Side-chain replacements in a minibinder against a Streptomyces DUF6879 protein

The target was a DUF6879 domain-containing protein from Streptomyces.

Target sequence: MHLDGDQWTAFFGSFEREAFRLETLPAYSMEGEEEEFETFQATGKLELPEDDPWLVKVRSFRDSGRRIRRVHVVTRPLSDYLRYEFAAYRYNVEAGEDVRILDLTDRENPGLPDRDFWLFDSSKVVAMNYRSDGTQISRDLLEVPDLNQYRQWKELALSLSVPFSEYGAD

Starting binder sequence: SIRESFERVLDAFEKAAPDSLSPEAKRLLEAARAIVKNLDSSQLAELRKVLRKLREAAPPSVRGDFLKRIFASFRSVAQEQR

Structure prediction before any mutation:
Amino acid sequence: MHLDGDQWTAFFGSFEREAFRLETLPAYSMEGEEEEFETFQATGKLELPEDDPWLVKVRSFRDSGRRIRRVHVVTRPLSDYLRYEFAAYRYNVEAGEDVRILDLTDRENPGLPDRDFWLFDSSKVVAMNYRSDGTQISRDLLEVPDLNQYRQWKELALSLSVPFSEYGAD
Amino acid sequence: SIRESFERVLDAFEKAAPDSLSPEAKRLLEAARAIVKNLDSSQLAELRKVLRKLREAAPPSVRGDFLKRIFASFRSVAQEQR
Repeated sequence: MHLDGDQWTAFFGSFEREAFRLETLPAYSMEGEEEEFETFQATGKLELPEDDPWLVKVRSFRDSGRRIRRVHVVTRPLSDYLRYEFAAYRYNVEAGEDVRILDLTDRENPGLPDRDFWLFDSSKVVAMNYRSDGTQISRDLLEVPDLNQYRQWKELALSLSVPFSEYGAD
Repeated sequence: SIRESFERVLDAFEKAAPDSLSPEAKRLLEAARAIVKNLDSSQLAELRKVLRKLREAAPPSVRGDFLKRIFASFRSVAQEQR
């Protein structure tokens, strides 16, 4: 089932315990980020306002005892977009998001898929579909997911990744 | 929500703006509010263009904060949608 606009927003906000994201792309092409991205490339700086809407949402999850986690699978050299995204990650971590990096530059993929997904409460899977250029195709709630496989992928990604704060030290 | 995020951007702009915006800035603010009223993902590119024009028409004193809030709202949309 495709989740659009309000359906996705309502679904995303409805998890009770944990939202886990696997991110596999070196760049995402999202409407409206271009000017900020260009500013970051020119200045090397990204400063988020205290009331940044995503950070407010992440703090809300934390304050209600819910956990939001992501593992970003990367291969060096990091894209310019990923460097821009990493500049924001310190704020996400401070707000309570469990942000982790799995660097596969010098190792084989340990069996993780090459596609993005959310796993909510270890029980519901949304496939996050993208073209190779990073443009989003769809968000698909899987009706009969192989939950054991997605749970194993989550555990593998978490066990092999490092916290962003330890990765972004350089 | 996406709509509520951009409503707050426009509210902050209007609150911070001098008592008398130019006619062009007033028309652009009205156009932006009309888009935001029923905002969905297909309208984000149009909203971005109108917000850029509004920023350019705005008094210099409010442009920096307005831009920062616009950036935060689009980044928040990206974080949620991707």

All structures and binding outcomes here were computed, and none was checked by experiment.

Predicted binding by the F74I variant trailed that of the starting design, the current lead. Both side chains, on the binder's fourth helix, lay against target G32, though binder Q81 stopped leaning on target R139. A flat ring may have covered the exposed glycine backbone better than a branched chain.

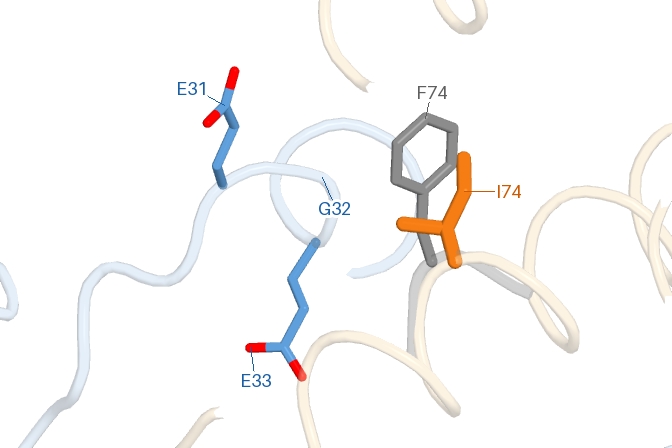
F74I beside target E31, G32 and E33, with the old side chain gray, the new one orange and target residues blue. Dashes in these pictures mark polar contacts in a single prediction; the text goes by what most predictions agree on, which may be fewer bonds.

When E80A and Q81Y were put into the binder, predicted affinity fell sharply. Alanine gave up a salt bridge to target K57 and contacts with target T9 and W54. Tyrosine reached target G5 and W8 but lost the hydrogen bonds to target R139. Either loss of polar pairing could have been responsible.

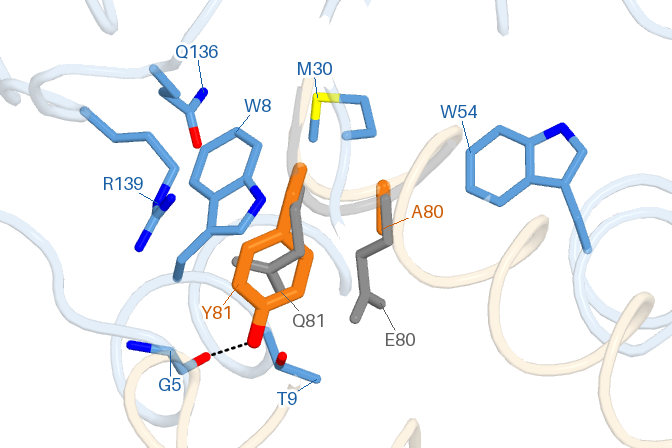
E80A and Q81Y near target G5, W8, T9, W54 and R139.

The pair F71R and Q81M was predicted to be a setback. R71 exchanged the ring's contacts with target E35 and E36 for a salt bridge to E35 and a hydrogen bond to target T39. Nonpolar M81 touched target G5 and W8 and let go of target R139, a loss that may have outweighed the new bonds.

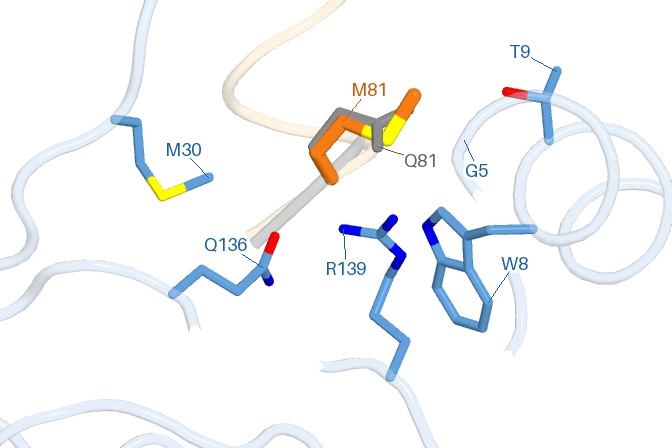
Q81M near target G5, W8 and R139.

After R82Y, modelled affinity was far lower. The binder's terminal arginine had formed salt bridges with target E23 and E85, hydrogen-bonded to target Y81 and rested against target Y28 and M30. Tyrosine kept none of this, bonding instead to target E33 and R70. A neutral ring apparently could not serve this acidic site.

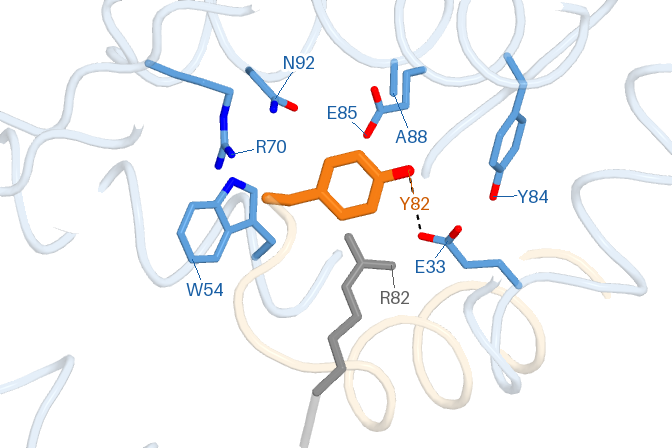
R82Y, with the old binder laid onto the new pose, near target E33, R70 and E85.

The R48D variant was predicted to bind about as strongly as the current lead and was not kept. This third-helix position lost its salt bridge to target E31, while binder R52 gained one to target E35, perhaps in compensation.

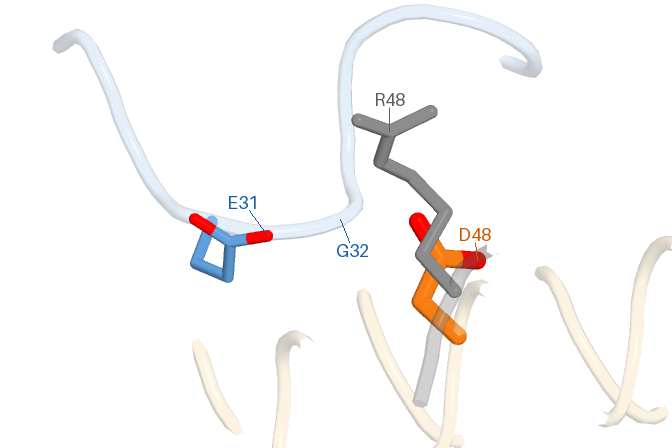
R48D beside target E31 and G32.

With R48Y and A78H applied, binding was expected to weaken greatly. R48 had paired with target E31, and A78 had nestled against target M30 and E33. The variant could not be placed reliably on the target, so crowding by histidine was only a guess at the cause.

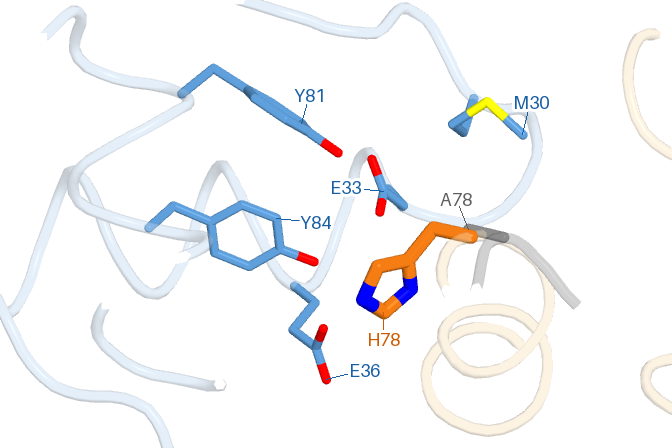
A78H near target M30, E33 and Y84.

Computed binding by the F71N and A78Y variant fell far behind that of the current lead. N71 touched target E36 but no longer E35. Y78 lay against target E31 and G32, leaving alanine's place by M30 and E33. That suggested too little room for a ring, although neither replacement was tested alone.

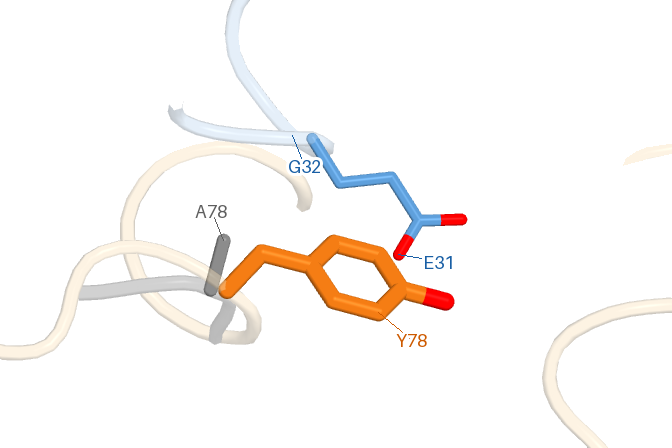
A78Y, with the old binder laid onto the new pose, beside target E31 and G32.

When S76G went into the binder, predicted affinity held, and the current lead stayed. Serine had touched target P53 and W54 and hydrogen-bonded to the W54 backbone, whereas glycine only grazed W54. The serine's contacts therefore seemed to contribute little.

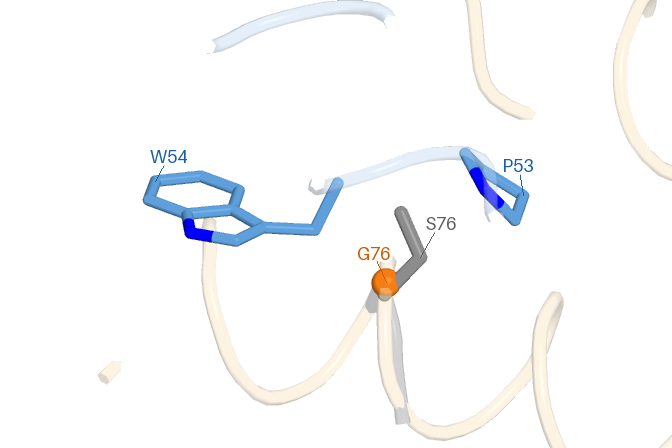
S76G beside target P53 and W54.

Q79F was predicted to be an improvement. Glutamine, on the fourth helix, had touched only target W54. Phenylalanine kept that contact and extended to target R70 and Y89, while binder E80 gained contact with target F12. The ring plausibly filled a partly aromatic hollow that a polar amide suited less well. This variant became the current lead.

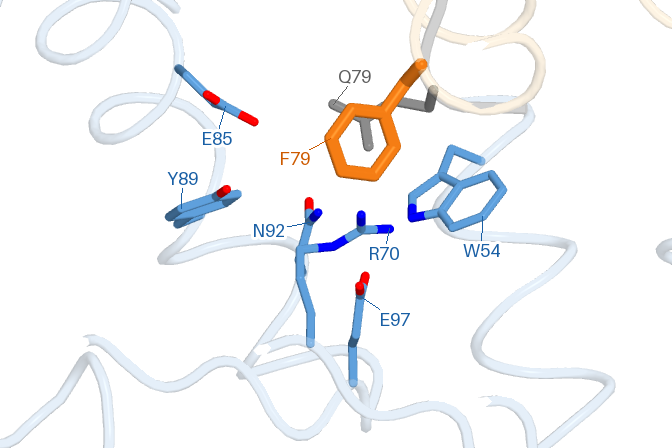
Q79F among target W54, R70 and Y89.

After R82Q was added to the new lead, computed affinity was much lower. Glutamine preserved the backbone hydrogen bonds to target R21 and Y130 and still lay against target Y28 and M30, but it lost the links to target E23, E85 and Y81. Occupying the site was apparently not enough without arginine's charged tip.

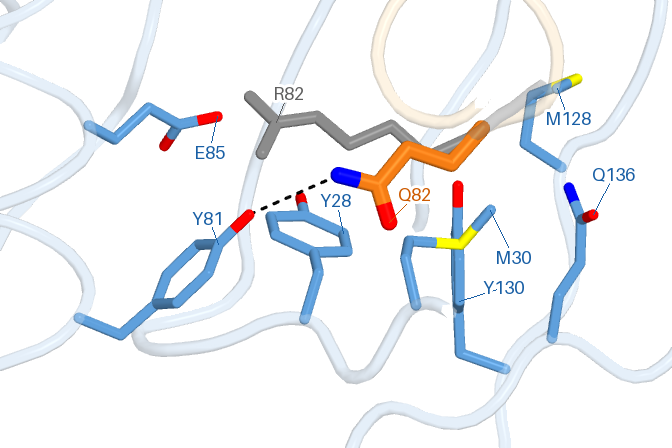
R82Q among target Y28, M30, E85 and Y130.

The Q81D variant was predicted to bind less strongly than the current lead. Aspartate kept the backbone bonds to target Q136 and R139 and gained a hydrogen bond to target W8, but lost glutamine's side-chain bonds to target G5, T9 and R139. Despite a charge complementary to R139, it may have been too short, and it lacked an amide to donate hydrogen bonds.

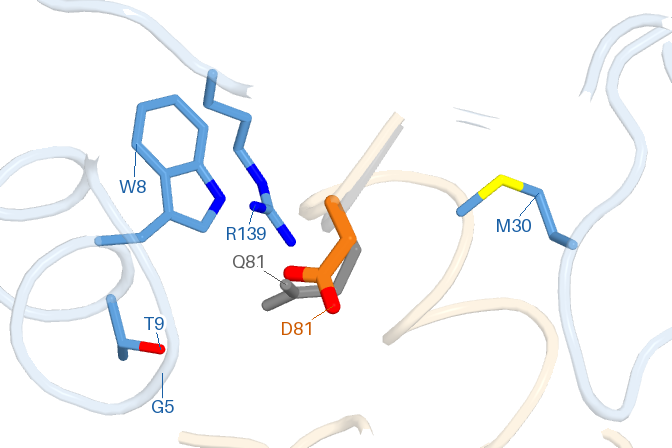
Q81D near target G5, W8, T9 and R139.

With D40H and E80Y applied, the hold on the target was predicted to weaken greatly. H40, in a binder loop, removed a like-charge approach to target D6. Y80 lay against target F12, W54 and K57 but lost the K57 salt bridge and the hydrogen bond to target T9. Those losses echoed E80A, though again a second replacement clouded the cause.

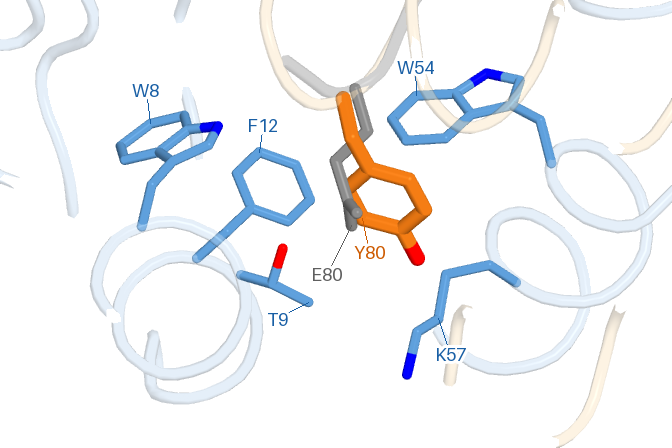
E80Y among target T9, F12, W54 and K57.

Predicted binding by the S5V and A72R variant trailed that of the current lead. V5, on the first helix, touched target P53 as serine had. R72 left alanine's place against target P49 and D52 to bond with target E36 and the E47 backbone. Binder R75 lost its own salt bridge to E36, so the arginines may have competed for one partner.

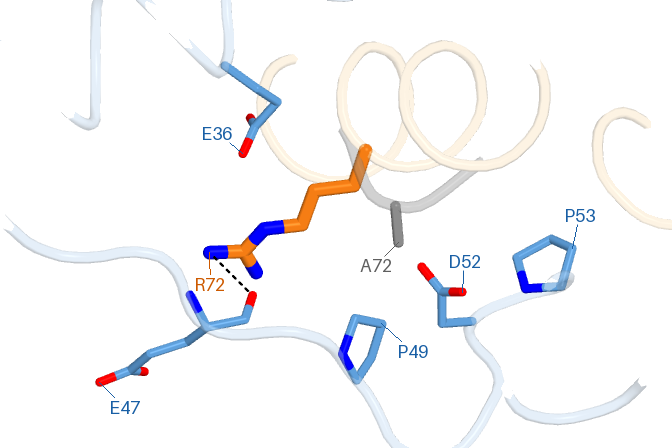
A72R near target E36, E47, P49 and D52.

When K68I and F79D were introduced, modelled affinity dropped steeply. I68 kept contact with target P49 and added target E47. D79 lost the ring's contacts with target R70 and Y89 and brought a negative charge close to target E33. Given the earlier gain from Q79F, aspartate was the likelier cause.

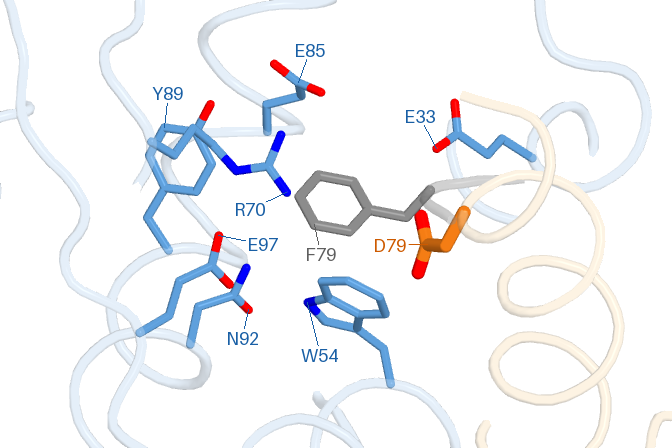
F79D near target E33, W54, R70 and Y89.

Combining A78M with Q81D was predicted to be a large setback. No dependable bound arrangement emerged, so new contacts could not be assessed. Because Q81D alone had cost less, methionine seemed to add harm, consistent with tight space beside target M30 and E33.

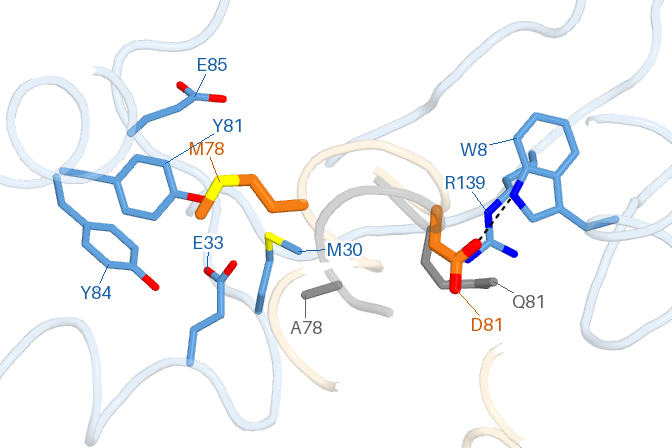
A78M and Q81D near target W8, M30, E33 and R139.

After K68L and F71G, predicted affinity was about the same, and the pair was not kept. Leucine touched target P49 as lysine had, while glycine lost target E35 and only brushed E36. Either the F71 ring mattered little or leucine offset its removal.

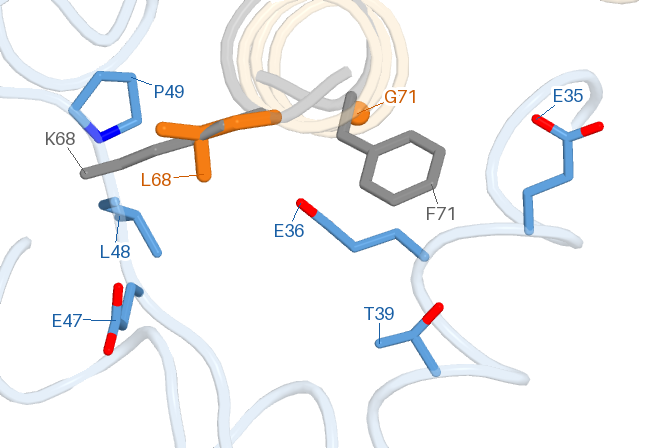
K68L and F71G near target E35, E36, E47 and P49.

The R75A variant was expected to bind less strongly than the current lead. Arginine had formed salt bridges with target E36 and D52 and lain against target L48. Alanine made close contacts around target G32, E33 and E36, but these apparently could not replace a positive charge spanning the acidic patch.

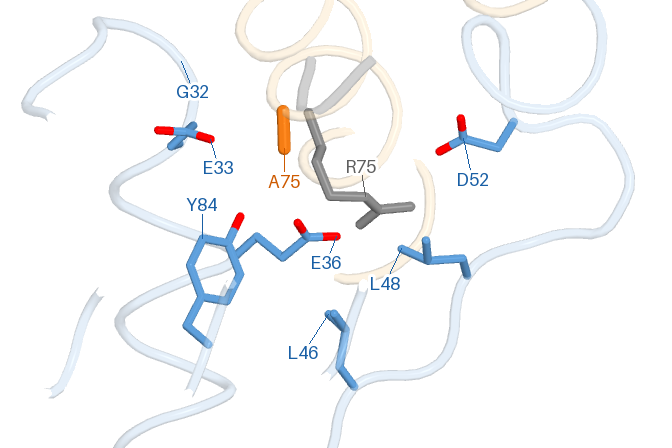
R75A near target G32, E33, E36, L48 and D52.

With R48N and K68L applied, binding was expected to strengthen, and this variant became the current lead. N48 gave up the salt bridge to target E31 and only skimmed the surface, while L68 lay against target E47 as well as P49. Leucine may have suited the nonpolar proline ring, but neither replacement was isolated, and these modest contact changes did not fully explain the gain.

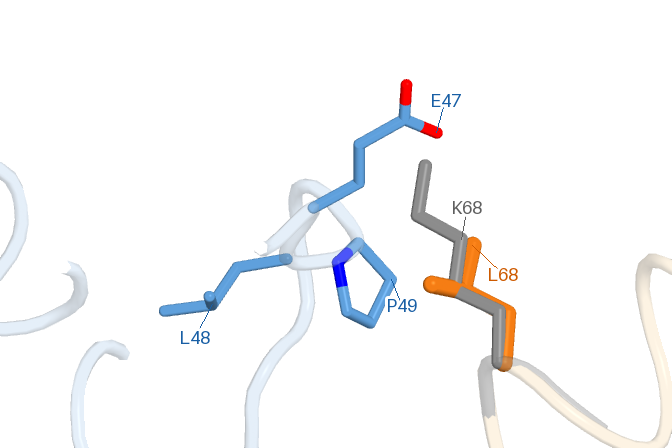
K68L beside target E47, L48 and P49.

The best design overall carried R48N, K68L and Q79F. It was predicted to bind far better than the start, with a confidently modelled interface.

Final binder sequence: SIRESFERVLDAFEKAAPDSLSPEAKRLLEAARAIVKNLDSSQLAELNKVLRKLREAAPPSVRGDFLLRIFASFRSVAFEQR

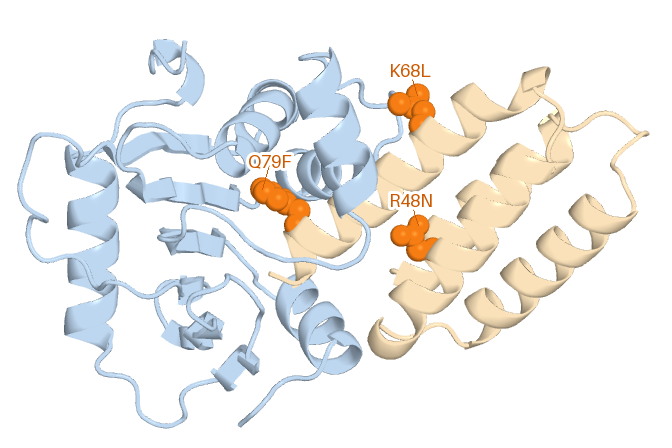
The final complex, with the target pale blue, the binder pale orange and side chains that differ from the start as orange spheres.

The predictions favored an interface carried by the binder's fourth helix and terminal residue. They called for R82 at target E23 and E85, R75 between target E36 and D52, an aromatic F79 against target W54, R70 and Y89, and the Q81 amide bonded to target T9 and R139. Paired replacements suggested, less firmly, keeping E80 opposite target K57, small side chains at binder positions 72 and 78, and L68 together with N48. Binder S76 and the R48 salt bridge appeared dispensable. The changes to avoid were removing the charge at binder position 75 or 82, adding bulk at 78, placing an acid at 79, giving up the amide at 81, and exchanging the ring at 74 for isoleucine.